Designing a nanobody against a bacterial peptide chain release factor-like protein

The target is a bacterial peptide chain release factor-like protein, with this sequence: MTRGKTTGPGGQHRNKVSTAVQLTHTPTGLTASASERRSPAENERVALKRLRFVLAINHRIGVPVGDQRTDLWKQRCTKGQVRCSASHADFPSLIAEALDMLDACGWDHNRASLRLDVTPSQLTKLVAKHTATFAHVNDQRAHHGMRKLHA

The starting nanobody, numbered sequentially rather than by an antibody scheme, is: QVQLVESGGGLVQAGGSLRLSCAASGNISSRFVMGWYRQTPGSQRELVATIGGRGGFFAGNTNYVDSVKGRFTISGDNAKNTVYLQMSSLKPEDTAVYYCNLVDFGRSPDSIPSYWGQGTQVTVSS

Co-folded model of the target and the binder:
Amino acid sequence: MTRGKTTGPGGQHRNKVSTAVQLTHTPTGLTASASERRSPAENERVALKRLRFVLAINHRIGVPVGDQRTDLWKQRCTKGQVRCSASHADFPSLIAEALDMLDACGWDHNRASLRLDVTPSQLTKLVAKHTATFAHVNDQRAHHGMRKLHA
Amino acid sequence: QVQLVESGGGLVQAGGSLRLSCAASGNISSRFVMGWYRQTPGSQRELVATIGGRGGFFAGNTNYVDSVKGRFTISGDNAKNTVYLQMSSLKPEDTAVYYCNLVDFGRSPDSIPSYWGQGTQVTVSS
């Protein structure tokens, strides 16, 4: 991951403090940016969180057979329930894992929830907490001839 | 920490074949991408190929830059935590230092860690 130069006009002048940050995930070319905060360090944190969602949605990793749940998933997901607010730093990682498993299961949330050891409603609730994620899930389900999920 | 060690570079005639290896060691968490980049003097590193993995297992999600499609194959050996780049039909323009890379998409909220090997020279003579 590399930090790119600012995107705003006039942010390159010596007399201005440029706070805008663009991050590029080098292996995929995917990017995210932030400019709304007062410091480059804070904008970097915001841009990184955005990049984690971009990667979670757009970069798919296959899931082999067997128990492939991460330690993080096992910590956050017990007794069929998912315990993570949408604002928590772990949330993009849970989204990435959920989407990988949905893809591995042909976007069938019942099969994916079984492998993830959460209820189907809890899996649906998790992905529905992030609007772009839920849109992506339902787009993929439509391509596989399935009905949309509803939260 | 993750450490990456490349091997398999060398001199080969155009049209020939070579296999690069990259052994990964250390704690690789939940989701990762390993791959190969190459670099000539005065240029930025160029993506060559990637393969995705989970929990120490390569999952078969591969990607290639267009200039190597059909000629290069990336693969993994789970037992050795090693990724391979099989290069066939080599051309002089494939001459470069080849770097192994691993991106760990683990639980770190403050970063997406990226690890690089030291590089291995591939030279394709005409």
């Amino acid at each position: 991951m590399t930090r790119g130069k600012t995107t705003g006009p006039g942010g390159q002048h010596r007399n201005k403090v440029s706070t805008a940050v663009q991050l590029t995930h080098t292996p995929t070319g995917l990017t995210a940016s932030a400019s709304e905060r007062r410091s480059p360090a804070e904008n970097e944190r915001v841009a990184l969180k955005r990049l984690r969602f971009v990667l979670a949605i757009n970069h798919r990793i296959g899931v082999p057979v067997g128990d492939q749940r991460t330690d993080l998933w096992k910590q956050r997901c017990t007794k069929g329930q998912v315990r993570c607010s949408a604002s928590h730093a772990d949330f993009p990682s849970l989204i990435a894992e959920a989407l990988d498993m949905l893809d591995a299961c042909g976007w069938d949330h019942n099969r994916a929830s079984l492998r993830l050891d959460v209820t189907p409603s809890q899996l649906t609730k998790l992905v529905a907490k992030h609007t772009a994620t839920f849109a992506h899930v339902n787009d993929q389900r439509a391509h596989h001839g399935m009905r949309k999920l509803h939260a | 920490q993750v450490q990456l060690v490349e091997s398999g570079g060398g001199l080969v005639q155009a049209g020939g074949s070579l296999r690069l290896s990259c052994a990964a060691s250390g704690n690789i968490s939940s989701r990762f991408v390993m791959g190969w980049y190459r670099q000539t003097p005065g240029s930025q590193r160029e993506l060559v190929a990637t393969i995705g993995g989970r929990g120490g297992f390569f999952a078969g999600n591969t990607n290639y830059v267009d200039s190597v499609k059909g000629r290069f194959t990336i693969s993994g050996d789970n037992a050795k935590n090693t990724v391979y780049l099989q290069m066939s039909s080599l051309k002089p323009e494939d001459t470069a230092v080849y770097y192994c890379n691993l991106v760990d998409f683990g639980r770190s909220p403050d970063s997406i860690p990226s690890y690089w090997g030291q590089g291995t020279q591939v030279t394709v003579s005409s």

All structures and outcomes here are computed predictions, not measurements.

What happens when the binder's CDR3 takes Ser108 to Asn and Asp110 to Glu? The modelled interface is essentially unchanged, and the starting design remains the running best. Old and new side chains alike only graze the target, 108 at Arg52 and 110 at Leu48, so these conservative changes probably have little to act on. A new salt bridge from binder Arg107 to target Asp90 brings no evident benefit.

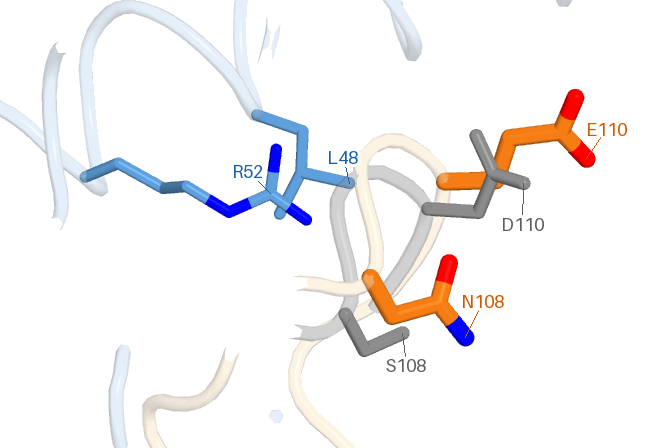
Ser108 to Asn and Asp110 to Glu by target Leu48 and Arg52, with old side chains gray, new ones orange and target residues blue. Each close-up shows one of several predicted models, with close polar atoms joined by dashes; the text follows the consensus of the predictions, so the two can differ.

How does the binder fare with Gly53 to Val in CDR2 and Arg107 to Val in CDR3? The modelled interface deteriorates, and both are dropped. Gly53 lay lightly against target Ile61, while Arg107 packed on target Leu72 and hydrogen-bonded to Gln75. Valine cannot make that bond, but with no reliable pose for the variant, the cause stays open.

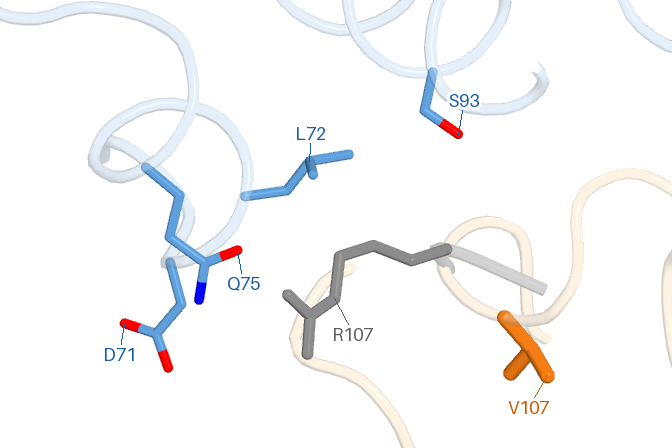
Arg107 to Val, with target Asp71, Leu72, Gln75 and Ser93.

What about Arg107 to Leu with Ser114 to Glu, both in CDR3? The modelled interface improves, making this the running best. Leu107 trades the target's Leu72 and Gln75 for its helical Leu55 and Ala56, a nonpolar patch that plausibly suits leucine, and its backbone hydrogen-bonds to target Arg52. Position 114 stays peripheral, brushing target Thr26 and Pro27 instead of Met1. Binder Arg54 and Asn61 also gain hydrogen bonds to the target's backbone. Leucine looks the likelier contributor, though neither change is tested alone.

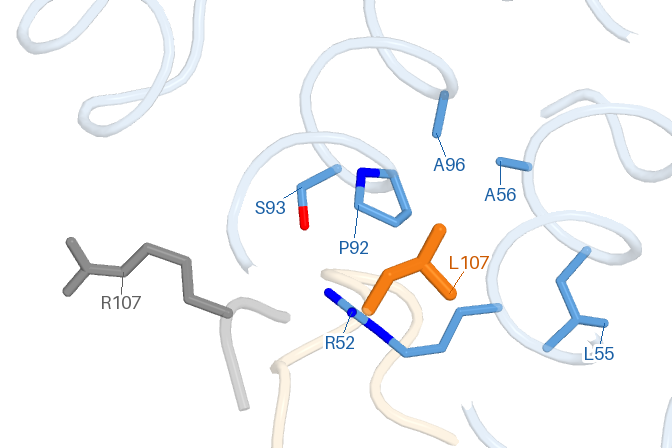
Arg107 to Leu, the old binder laid onto the new pose, with target Arg52, Leu55, Ala56 and Ser93.

What follows from Arg31 to Ile in CDR1 with Leu107 to Phe? The modelled interface deteriorates sharply, leaving no trustworthy pose. Binder Arg31 formed a salt bridge with target Asp100, hydrogen-bonded to the backbone of His59 and packed on Ile61, despite the like charge of Arg60 nearby. Isoleucine can supply neither polar interaction, and phenylalanine may fit leucine's patch poorly.

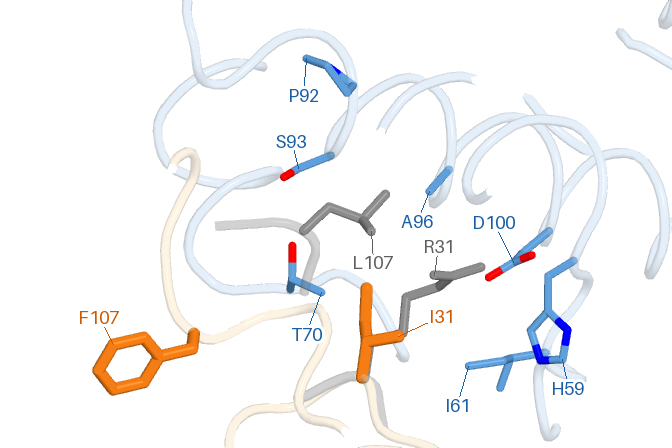
Arg31 to Ile and Leu107 to Phe, laid onto the earlier pose, with target His59, Ile61, Ser93 and Asp100.

And if Leu107 to Phe comes with Val33 to Ile in CDR1? The modelled interface deteriorates, though less steeply. Ile33 keeps valine's contact with target His59 and adds Pro27. Phe107, however, leaves target Arg52, Leu55 and Ala56 and merely skims Thr70, Leu72 and Ser93, while binder Phe105 also loses target Leu55. The ring may be too bulky for leucine's place.

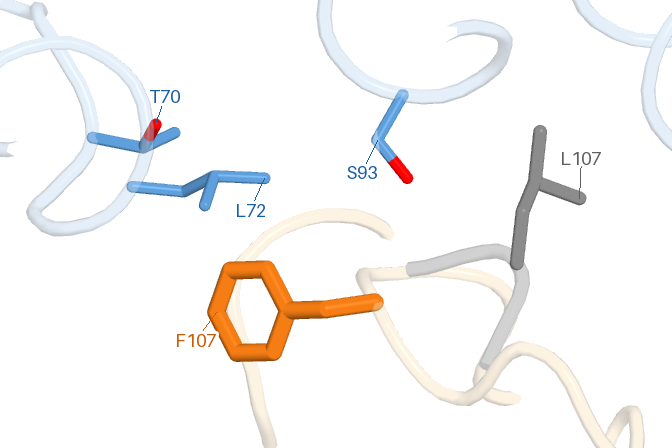
Leu107 to Phe, the old binder laid onto the new pose, with target Thr70, Leu72 and Ser93.

What comes of Arg54 to Pro in CDR2 and Val103 to Phe in CDR3? The modelled interface deteriorates badly, and no dependable pose emerges. Arg54 paired with target Asp100, packed on Val63 and hydrogen-bonded to the backbone of Gly62. Proline has neither the charge nor the hydrogen-bond donors for this. Phenylalanine may also crowd target His25 and Pro27, where Val103 rested.

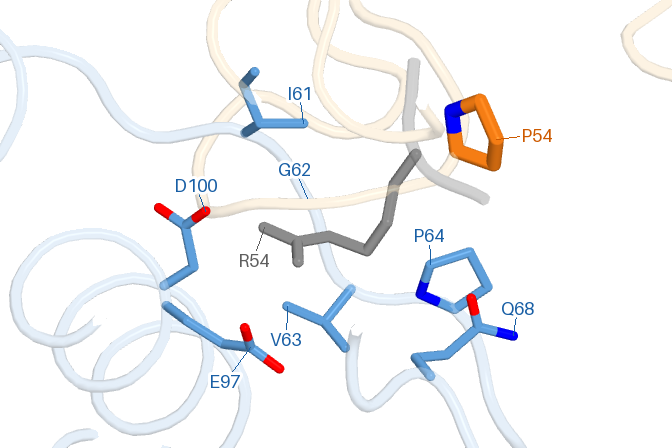
Arg54 to Pro, laid onto the earlier pose, with target Gly62, Val63, Glu97 and Asp100.

What if Arg54 to Pro is paired with Arg31 to Lys? Again the modelled interface deteriorates greatly, without a credible pose. Both binder arginines formed salt bridges with target Asp100. Lysine keeps one positive charge but offers fewer hydrogen bonds. Since proline alone might explain the loss, lysine's suitability remains unknown.

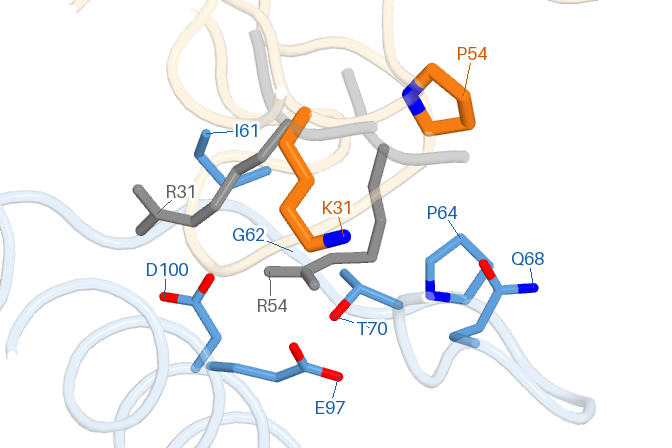
Arg31 to Lys and Arg54 to Pro, laid onto the earlier pose, with target Ile61, Glu97 and Asp100.

How do Phe32 to Gly in CDR1 and Gly53 to Ser play out? They bring a large deterioration in the modelled interface and an unresolved pose. Both original residues hardly reached target Ile61, so contacts do not explain it. Phe32 might support the binder's own loops.

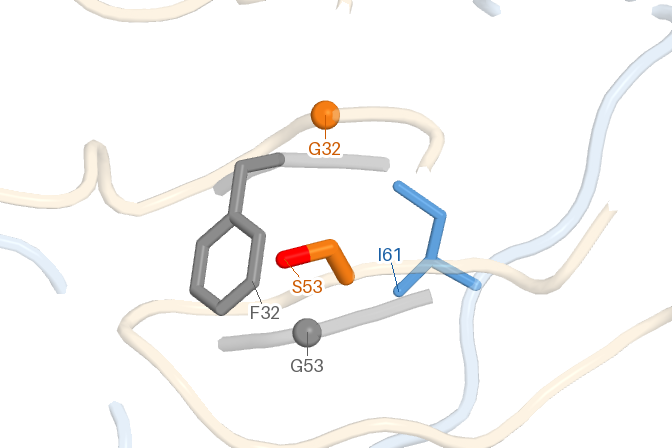
Phe32 to Gly and Gly53 to Ser, with target Ile61.

What is the effect of Phe32 to Gln with Pro113 to Gln in CDR3? The modelled interface deteriorates severely, with no reliable placement of the binder. Phe32 only skirted target Ile61 and Pro113 had no consistent contact, so any explanation, such as altered loop shape, is conjecture.

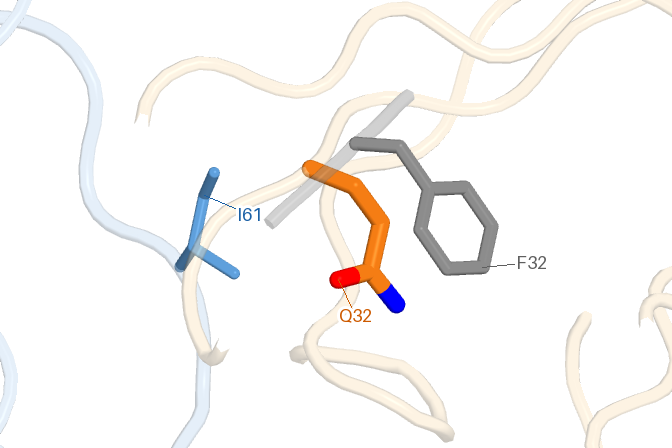
Phe32 to Gln, with target Ile61.

Where do Gly53 to Asn and Phe57 to Asn, both in CDR2, lead? The modelled interface improves greatly, and this becomes the running best. Asn53 grazes target Ile61 as glycine did, and Asn57 brushes target Pro64 and Gln68, where phenylalanine had no lasting contact. More happens nearby. Binder Ser30 gains target Thr70, while binder Arg54 packs on Ile61 instead of Asp100 and moves its hydrogen bond from the backbone of Gly62 to that of Gln68, keeping its salt bridge. Binder Val33 loses target His59. The asparagines may reseat the loop, but their contributions cannot be separated.

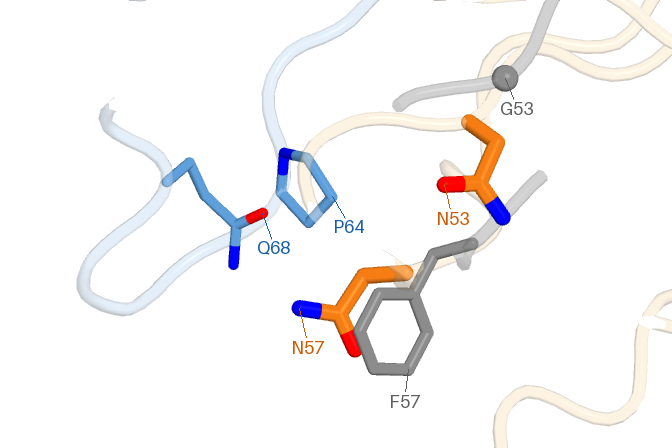
Gly53 to Asn and Phe57 to Asn, with target Pro64 and Gln68.

What do Phe105 to Gln and Gly106 to Leu do in CDR3? The modelled interface deteriorates markedly. Phe105 nestled among target His25, Thr28, His59 and Ile61, whereas glutamine makes just a hydrogen bond to His59. Leu106 loses glycine's backbone hydrogen bond to target Ser93, and binder Ile112 comes away from target His25 and Leu55. A few gains elsewhere apparently cannot replace this close packing.

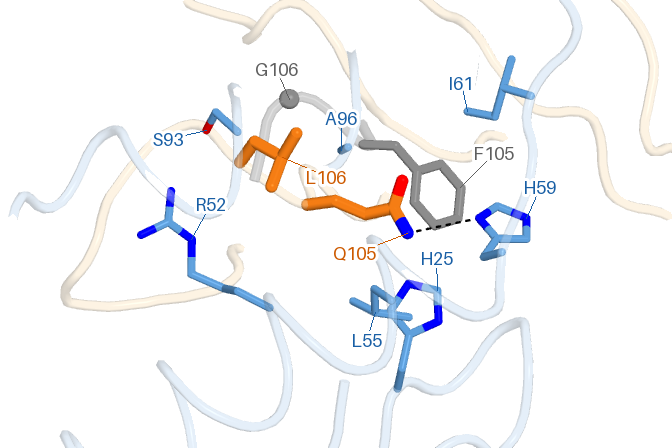
Phe105 to Gln and Gly106 to Leu, with target His25, His59, Ile61 and Ser93.

What results from Gly55 to Ala in CDR2 and Leu107 to Ala? The modelled interface deteriorates steeply, and the pose is uncertain. Alanine is probably too short to cover target Leu55 and Ala56 as leucine did. Gly55 had no regular target contact, though its flexibility could matter.

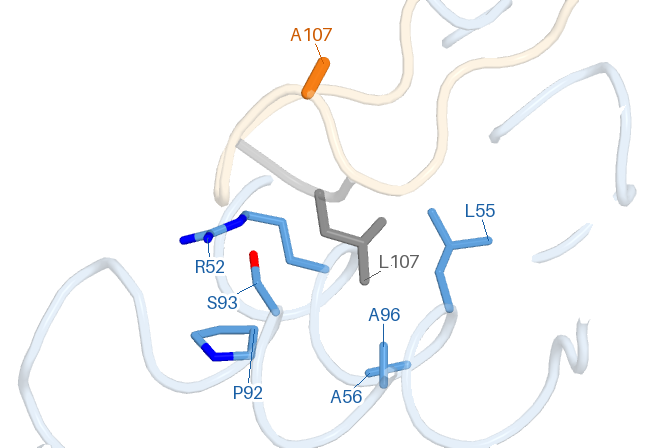
Leu107 to Ala, laid onto the earlier pose, with target Arg52, Leu55, Ala56 and Ser93.

How about Arg31 to Ile with Phe105 to Leu? A large deterioration of the modelled interface follows, with no convincing pose. Isoleucine cannot keep the salt bridge to target Asp100, and leucine offers less surface than the ring that lay against target His25 and His59. Either could be responsible.

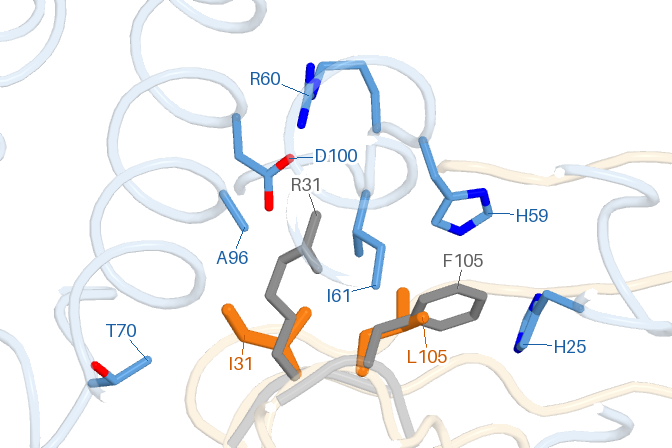
Arg31 to Ile and Phe105 to Leu, laid onto the earlier pose, with target His25, His59, Ile61 and Asp100.

What happens with Gly52 to Phe in CDR2 and Pro113 to Val? The modelled interface deteriorates heavily, and the binder finds no settled position. Gly52 scarcely met target Ile61 and Pro113 had no stable contact, so lost contacts offer little explanation. Crowding or loop distortion is possible.

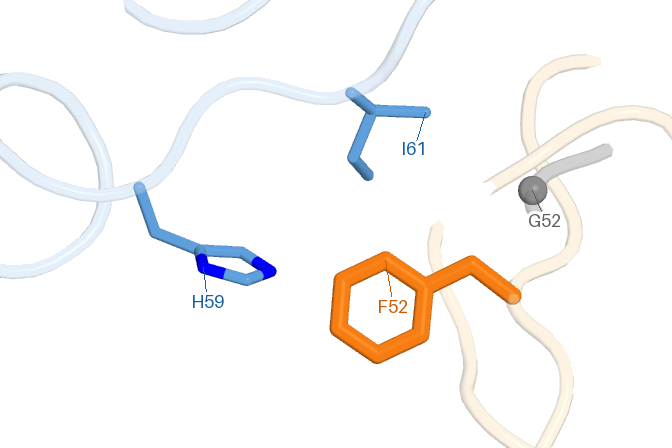
Gly52 to Phe, with target His59 and Ile61.

How does the design respond to Gly106 to Tyr and Ser108 to Gln in CDR3? The modelled interface deteriorates substantially. Both positions keep their backbone hydrogen bonds, to target Ser93 and Arg52 respectively, and Tyr106 adds packing on target Thr70 and Leu72 and a hydrogen bond to Leu72's backbone. Yet binder Arg54 loses target Ile61 and Gln68, and binder Pro109 loses target Arg52. The added bulk may displace more useful contacts.

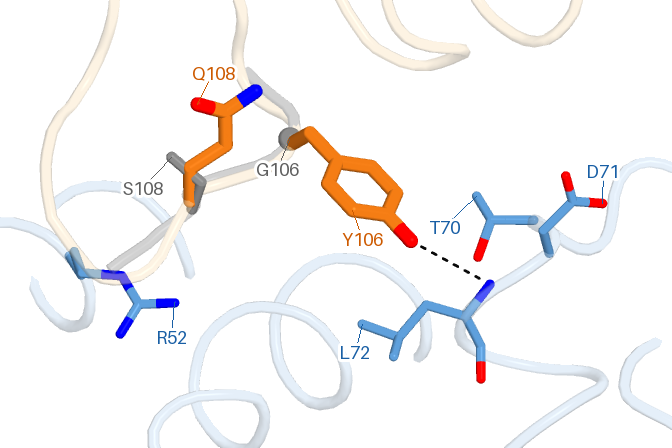
Gly106 to Tyr and Ser108 to Gln, with target Arg52, Thr70, Asp71 and Leu72.

The best design overall carries Gly53 to Asn, Phe57 to Asn, Arg107 to Leu and Ser114 to Glu. Its modelled interface is much improved over the start, though predicted with only moderate confidence. Its sequence is: QVQLVESGGGLVQAGGSLRLSCAASGNISSRFVMGWYRQTPGSQRELVATIGNRGGNFAGNTNYVDSVKGRFTISGDNAKNTVYLQMSSLKPEDTAVYYCNLVDFGLSPDSIPEYWGQGTQVTVSS

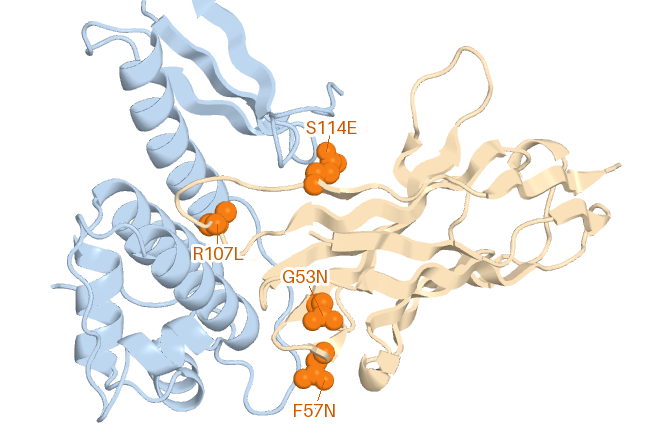
The final complex, target pale blue and binder pale orange, with changed side chains as orange spheres.

Against this target, the predictions favor arginines at binder positions 31 and 54, both pairing with target Asp100 and Arg54 also with Glu97. They favor nonpolar CDR3 side chains of fitting size: Phe105 against target His25, Thr28, His59 and Ile61, Leu107 on Leu55 and Ala56, and Ile112 on His25, Leu48, Leu51 and Leu55. A small Gly106 suits the stretch whose backbone hydrogen-bonds to target Ser93 and Arg52, and asparagines at binder 53 and 57 are favored as a pair. Changes to avoid include removing either arginine, enlarging position 106, and putting a ring or a short side chain at 107. Replacing binder Phe32, Gly52, Gly55 or Pro113 also looks risky despite their scant contact, although paired changes leave each position's share uncertain.